# Side-chain replacements in a nanobody against the toxin RelE

The target is the addiction module toxin RelE from an unclassified Candidatus Omnitrophota, and the sequence used may be one domain of the protein. Its binding site is mainly helical, bordered by a loop and a short stretch of strand.

Target sequence: MLNYYENFLVYKGAHYAVYFHAETKDSSIVNEYFERCDDVAQASLLFLVKTMADIGHIYNENKFRIEDRQNKIYCFKPREERFFCFFFTGKKIIITSAYTKKKQKLDRHELKKAIQIRREYSS

Starting nanobody (VHH): QVQLQESGGGLVQPGGSLRLSCAASGSIEDFYLMGWYRQPPGKQREWVATILIGGKLKYADSVKGRFAISRDNAKNTVYLQMNDLKPEDTAVYYCNAFSRLRLSWGQGTQVTVSS

Backbone model:
């Protein structure tokens, strides 16, 4: 695996550094998704990311929770957006992918994408 | 609440440069994004540039390569360096910020690009 995510730092705090997953050194689908979000959604994600990066936890499951225990996929939940992520080595969090939640139930196709992206980080 | 004050506007010839400043009354460590918008005469306000808390910079296509957003945390100030100015850049320029998930706007500074 190439470490393309290193070019897409979101925020580095005392506990974690948070990155967007990237497909190339110059492109990240989830970063492009984030850039298309409105200002409120962007600020809301950045609030959750900064909290996790600086403090190391978010207890409110309406804002952050585990979504797949087998593959250890978590989700930041800013407003109506869902940003999947996982904890990577070296105190890093990789945001894999995102979608806008339109139904009450978690979108399983989107979760599968996150799991597949995490598998690229396996050694 | 965070108060924002723009400065640095003025009259400039095409091809010239200006640097806008946006001074915040509170610590910019409390904001998650800060940006510049502009309202050309008789048109709706449009987005120009944003700087995110992590340092990432974003630009509208119409200003890429000509404008640069930056910040000085010690002065609680965000800047917009505007180069190669064109008549279509004529507008009132506003800064904004999300602090504690609240949106704040400045009062605006006029930029006029004219022969």
């Amino acid at each position: 695996m190439l470490n393309y995510y290193e070019n897409f730092l979101v925020y580095k705090g005392a506990h974690y550094a948070v990155y967007f997953h990237a497909e190339t050194k110059d492109s990240s689908i989830v970063n492009e998704y984030f850039e298309r979000c409105d200002d409120v959604a962007q600020a809301s994600l950045l609030f959750l990311v900064k909290t996790m990066a600086d403090i190391g936890h978010i207890y409110n499951e309406n804002k952050f929770r585990i979504e797949d225990r087998q593959n250890k996929i978590y989700c930041f939940k800013p407003r109506e957006e869902r940003f999947f992520c996982f904890f990577f080595t070296g105190k890093k969090i990789i945001i894999t992918s995102a979608y806008t939640k339109k139904k009450q139930k978690l979108d399983r196709h989107e979760l599968k994408k996150a799991i597949q992206i995490r598998r690229e980080y396996s050694s | 609440q965070v108060q924002l004050q723009e400065s640095g506007g003025g009259l400039v010839q095409p091809g010239g440069s200006l640097r806008l400043s946006c001074a915040a009354s509170g610590s910019i460590e409390d904001f998650y994004l800060m940006g510049w918008y502009r309202q050309p005469p008789g048109k709706q306000r449009e987005w120009v540039a944003t700087i995110l808390i992590g340092g990432k910079l974003k630009y509208a296509d119409s200003v890429k390569g000509r404008f640069a957003i930056s910040r000085d945390n010690a002065k609680n100030t965000v800047y917009l360096q505007m180069n190669d100015l064109k008549p279509e850049d004529t507008a009132v320029y506003y800064c904004n910020a999300f602090s504690r998930l609240r949106l704040s706007w400045g009062q605006g500074t006029q930029v006029t690009v004219s022969s």

Residues are numbered sequentially along each chain, without an antibody numbering scheme. On the target, helical residues from D39 to K50 present the nonpolar side chains V40, A43, L46 and F47 among polar and charged ones. Target N31, F34 and E35 adjoin them, as does the segment from N7 to Y11.

All structures and effects described here come from computation, and none has been measured. Each candidate is made from the best design so far and compared with it, and replacements always refer to the binder.

## CDR contacts along the helical face

The first candidate, Y32W/I53L/F98I, is predicted to bind much more weakly than the starting design. In the starting complex, binder Y32 (CDR1) lies against target L46, F47 and K50, binder I53 (CDR2) against target Y11 and K50, and binder F98 (CDR3) against target D39, V40 and A43. The candidate cannot be placed reliably. All three side chains remain hydrophobic, so shape may matter, but no single replacement can be blamed.

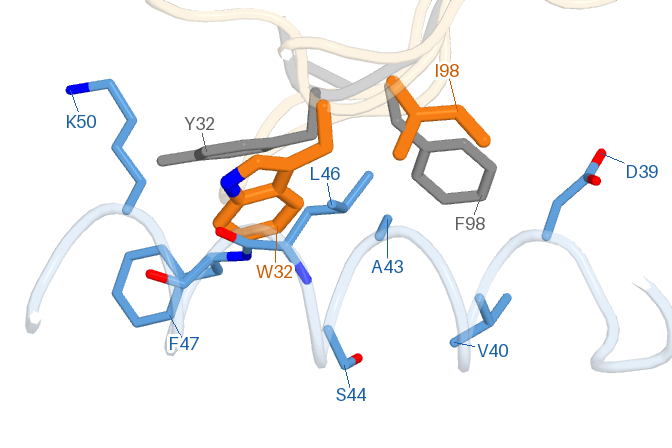
Y32W and F98I overlaid on the earlier pose near target D39, A43, F47 and K50, with old side chains gray, new ones orange and target residues blue. Here and below, any dashes link polar atoms that lie close in one sampled model; the text goes by what most predictions agree on, which may be fewer bonds.

K56R, in CDR2, is computed to be unfavorable. Binder K56 forms a hydrogen bond to target N31 and a salt bridge with target E35, whereas the arginine candidate has no well-defined binding mode. The positive charge is conserved, which suggests that the larger guanidinium group fits less well in these surroundings.

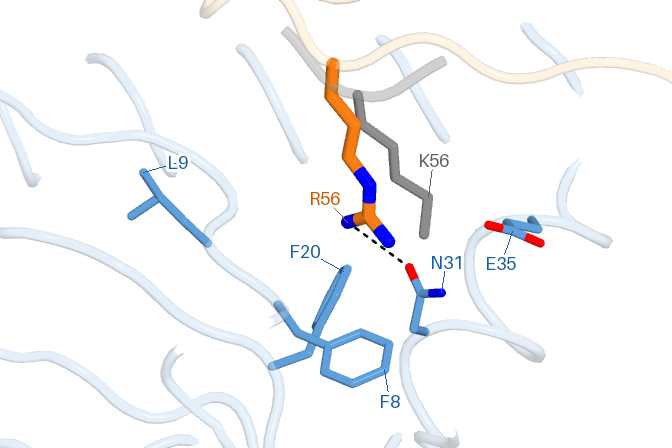
K56R with target F8, L9, N31 and E35.

With F98H, the nanobody is predicted to bind more tightly. Histidine keeps the contacts with target D39 and V40 but gives up A43. Elsewhere, binder R100 gains contact with target F47, binder L101 leaves target A43 and F47, and framework Y37 loses its hydrogen bond to target D39. A smaller, polar ring plausibly suits the neighboring aspartate better than phenylalanine does. This candidate becomes the best design so far.

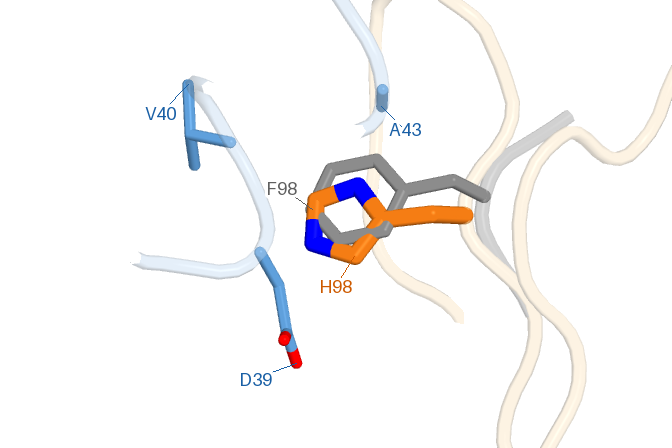
F98H with target D39, V40 and A43.

L52F, in CDR2, is computed to be strongly unfavorable. Binder L52 rests against target F34 and L46, and with phenylalanine there the complex is no longer modelled with confidence. Although an aromatic ring might seem suited to these hydrophobic partners, added nonpolar bulk alone appears not to help.

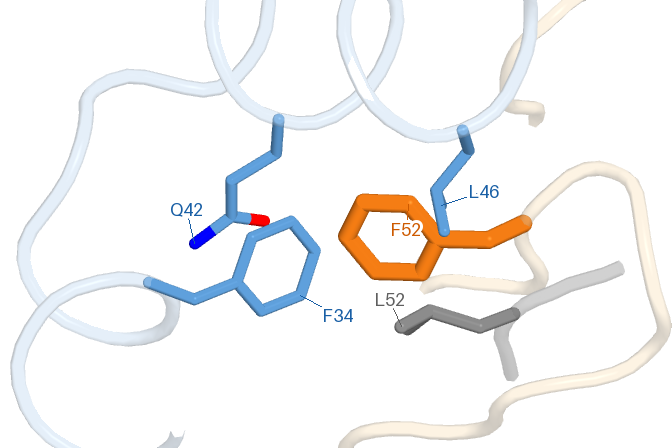
L52F with target F34, Q42 and L46.

Much weaker binding is predicted for L52I/H98N/R100L, which has no dependable placement. The replacements alter the branching of the side chain facing target F34 and L46, remove the ring beside target D39 and V40, and shorten the residue touching target F47. Binder R100 lies near the like-charged target K63, but any relief from removing its charge does not rescue this combination.

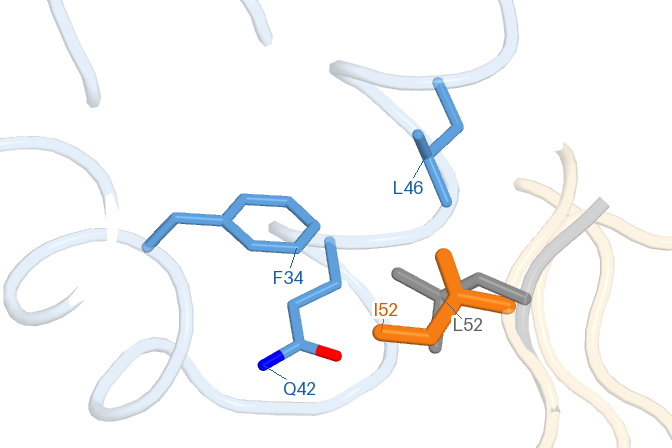
L52I overlaid on the earlier pose near target F34, Q42 and L46.

## The region around target Y11, F47 and K50

The CDR1 replacement D30Q is computed to be highly unfavorable. In the best design so far, binder D30 forms a salt bridge with target K50. Glutamine can form hydrogen bonds but has no charge, and the candidate's position on the target becomes uncertain. Loss of the ion pair is a likely cause.

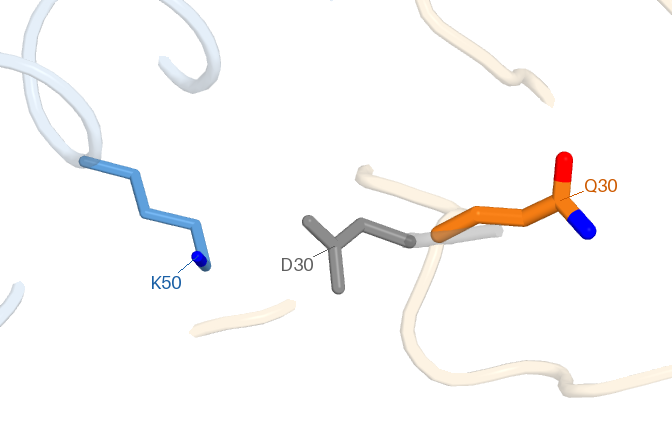
D30Q with target K50.

The candidate I53F/K56S/R100M is predicted to bind far more weakly, and no credible complex emerges. It puts a ring where binder I53 fits against target Y11, L46 and K50, removes the lysine that reaches target N31 and E35, and neutralizes the side chain beside target F47. Crowding and lost polar contacts are both possible, and their effects cannot be separated.

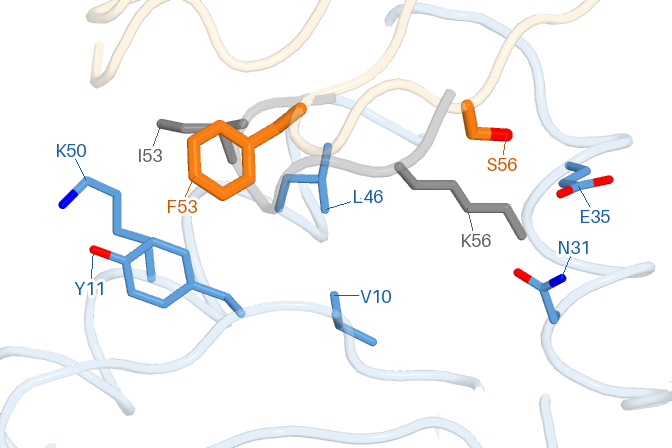
I53F and K56S with target Y11, N31, E35, L46 and K50.

Together, Y32L/G54S/H98N are computed to be unfavorable. Binder L32 keeps the tyrosine's contacts with target A43, L46 and F47, but not K50. Binder S54 meets target V10, which glycine only grazes, while binder N98 gives up target D39 and V40 and merely brushes A43.

Elsewhere, binder K58 gains a hydrogen bond to target Q42, and binder L101 returns to target A43 and F47. Contacts are lost between binder L33 and target Q42, binder K56 and target N31, and binder R100 and target F47. The retreat of residue 98 may contribute to the outcome, but it is not tested alone.

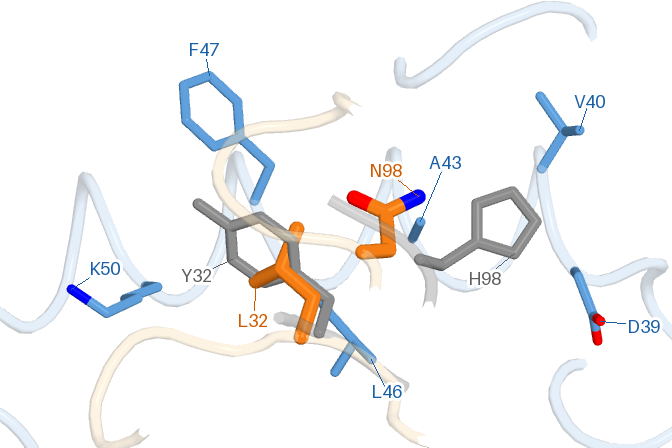
Y32L and H98N with target D39, V40, A43, L46, F47 and K50.

For G54L, in CDR2, the prediction is much weaker binding. Whereas glycine only skims target V10 and Y11, leucine contacts target Y11, L46 and K50, and the nanobody shifts. Binder L33, L52 and I53 gain contacts with target V40, A43 and F47, respectively. However, the salt bridge from binder D30 to target K50 breaks, and binder Y32 leaves target L46 and K50. The leucine seems to make room for itself at the expense of a better arrangement.

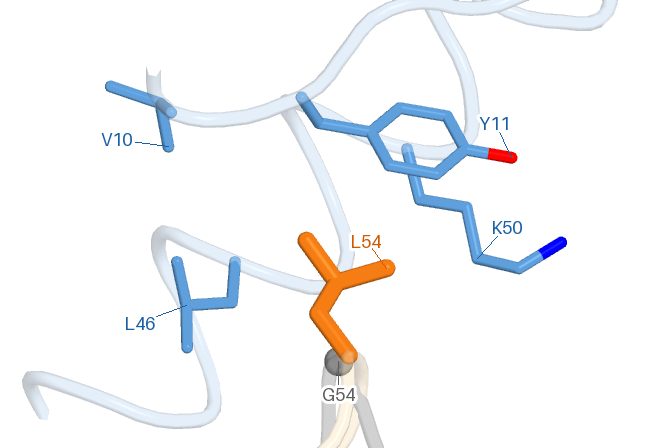
G54L with target V10, Y11, L46 and K50, the old binder overlaid on the new pose.

R100P is computed to be strongly unfavorable and leaves the binding mode unresolved. Proline removes the charge near target K63, but also the long side chain that lies against target F47, and it restricts the CDR3 backbone. As with the combinations carrying leucine or methionine here, removing the possible repulsion brings no net benefit.

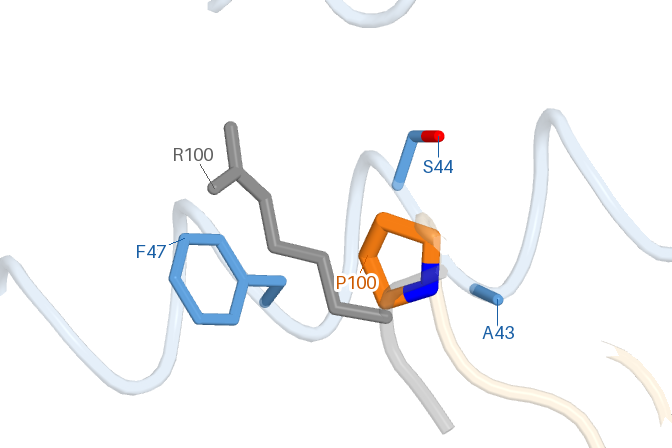
R100P with target A43, S44 and F47.

## CDR2 and the neighboring loops

The combination Y32L/K56R/K58N is predicted to bind more tightly. Binder L32 again covers target A43, L46 and F47 without reaching K50. Binder R56 exchanges the lysine's partners, target N31 and E35, for a hydrogen bond to the backbone of target N7 and contact with F8. In CDR2, binder N58 settles against target E35, where K58 only lightly touches E35 and Q42. Binder L33 also trades target D39 for L46.

K56R is unfavorable alone, and Y32L appears in an earlier unfavorable combination, so their effects probably depend on neighboring residues. The shorter, neutral residue 58 may help the arginine find its new position, but the gain can be assigned only to the set. All three replacements join F98H in the best design so far.

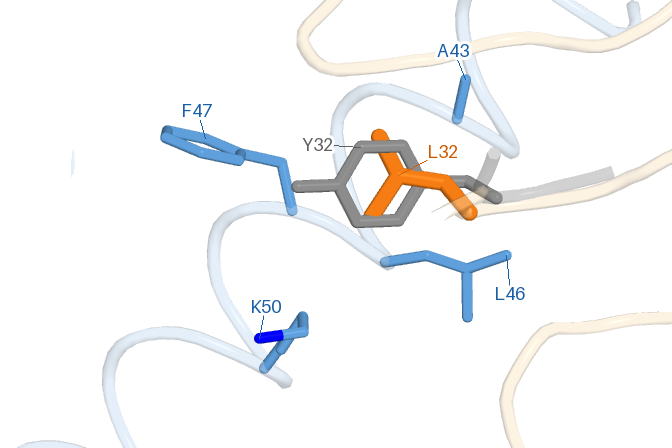
Y32L with target A43, L46, F47 and K50.

G54K is predicted to weaken binding greatly. The glycine sits at the edge of target V10 and Y11, and the lysine candidate finds no convincing orientation. Taken with the leucine and serine candidates, this suggests that there is little room for a side chain, or that the CDR2 turn needs the flexibility of glycine.

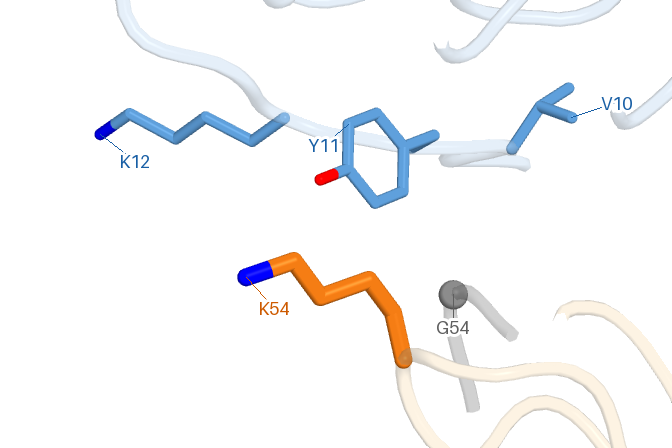
G54K with target V10, Y11 and K12.

A large unfavorable effect is computed for R56L/N58L/L101I, and the complex is poorly defined. Leucine cannot reproduce the side-chain hydrogen bond from binder R56 to the backbone of target N7, and at position 58 it would put a nonpolar group beside target E35. Binder L101 has no persistent target contact at this stage. Lost polar complementarity is a reasonable explanation, although no replacement is isolated.

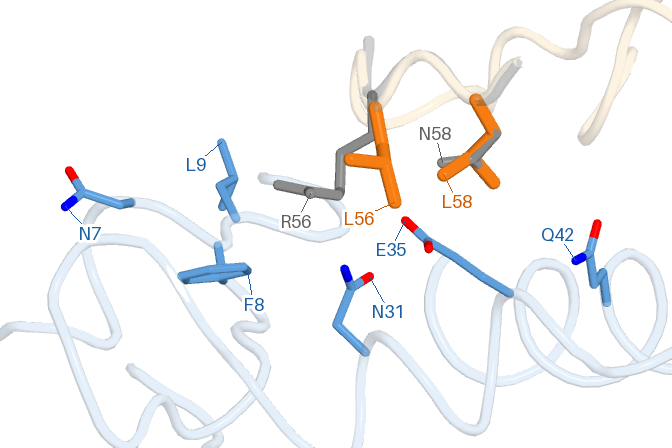
R56L and N58L overlaid on the earlier pose near target N7, F8, E35 and Q42.

The L52Y candidate is predicted to bind much more tightly. Tyrosine preserves the leucine's contacts with target F34 and L46, and also lies against target Q42 and forms a hydrogen bond to it. Binder L101 regains target A43 and F47, while binder L33 loses target L46. The contrast with phenylalanine points to the hydroxyl group, though L52F is tested before the replacements at binder positions 32, 56 and 58. L52Y is carried forward in the best design so far.

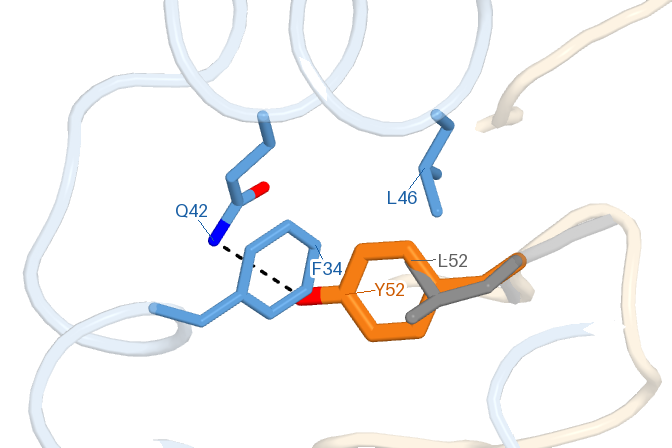
L52Y with target F34, Q42 and L46.

Shortening binder I53 through I53V is computed to be very unfavorable. Isoleucine contacts target Y11 and K50, whereas the valine candidate, only one carbon smaller, cannot be positioned with any certainty. The earlier combinations containing leucine or phenylalanine here also fare poorly, consistent with a need for both the length and the branching of isoleucine.

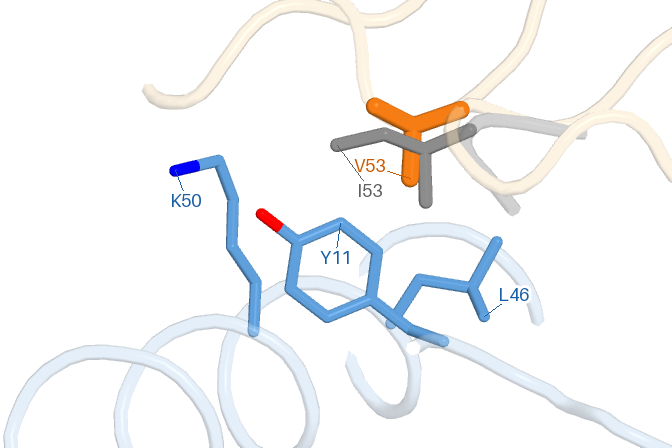
I53V overlaid on the earlier pose near target Y11, L46 and K50.

Far weaker binding is expected with L33N, in CDR1. Binder L33 lies against target Q42 and A43, and the asparagine candidate lacks a trustworthy placement. The two side chains are similar in size, so the likely cost is burying a polar amide against the methyl group of target A43.

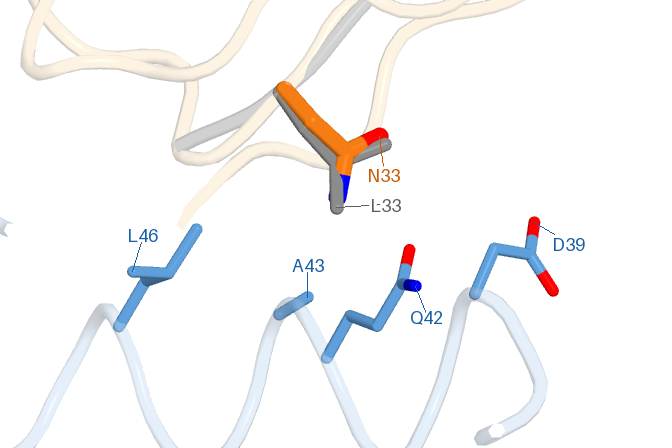
L33N overlaid on the earlier pose near target D39, Q42, A43 and L46.

L57T, in CDR2, is computed to be strongly unfavorable. Binder L57 makes no lasting contact with the target, and threonine only grazes target E35. The nanobody nevertheless shifts, and binder L101 loses target A43. These contacts do little to explain so large an effect, which may arise from a change in how CDR2 is supported.

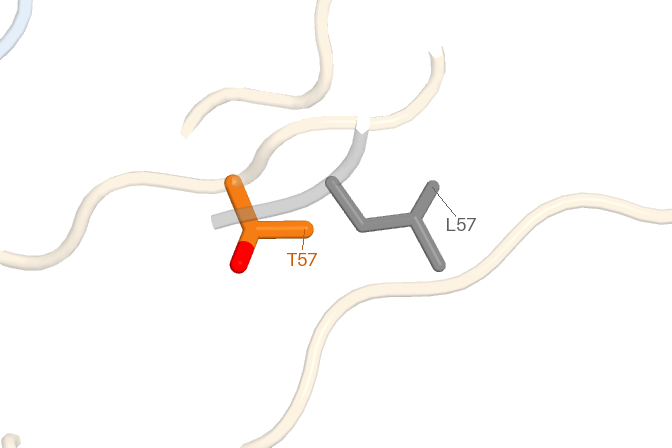
L57T, with no target residue close enough to be drawn.

## The assembled interface

The best design overall carries Y32L/L52Y/K56R/K58N/F98H. It is predicted to bind much more tightly than the starting nanobody, and its interface is modelled with confidence.

Final sequence: QVQLQESGGGLVQPGGSLRLSCAASGSIEDFLLMGWYRQPPGKQREWVATIYIGGRLNYADSVKGRFAISRDNAKNTVYLQMNDLKPEDTAVYYCNAHSRLRLSWGQGTQVTVSS

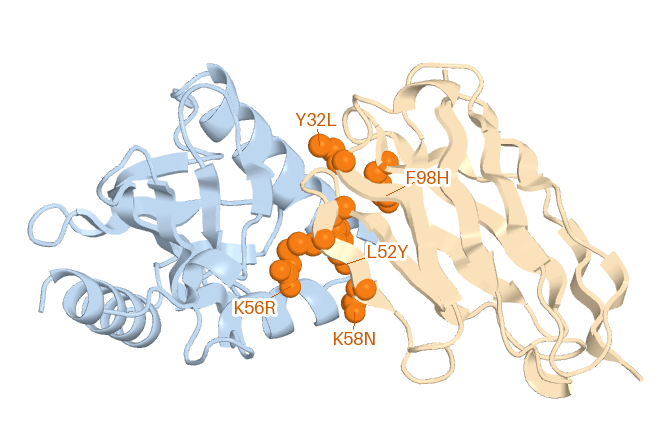
The whole final complex, with the target pale blue, the binder pale orange and side chains that differ from the start as orange spheres.

The predictions favor a hydrophobic center over target A43, L46 and F47, supplied by binder L32, L33 and L101, with isoleucine at binder position 53 against target Y11 and K50. Around this center, they favor side chains that combine close contact with hydrogen bonding. Binder Y52 covers target F34 and L46 while bonding to Q42. Binder H98 lies over target V40 and A43 and, in the final model, forms a hydrogen bond to D39. At the rim, binder R56 reaches target N7 and F8, and binder N58 meets target E35, a pairing favored as a set with L32.

The predictions also favor keeping binder D30, G54, L57 and R100, although none is among the main contacts of the final model. They argue against a polar amide at binder position 33, a shorter side chain at 53, a bulky one at 54, proline at 100, and phenylalanine at 52, where the favored ring carries a hydroxyl group.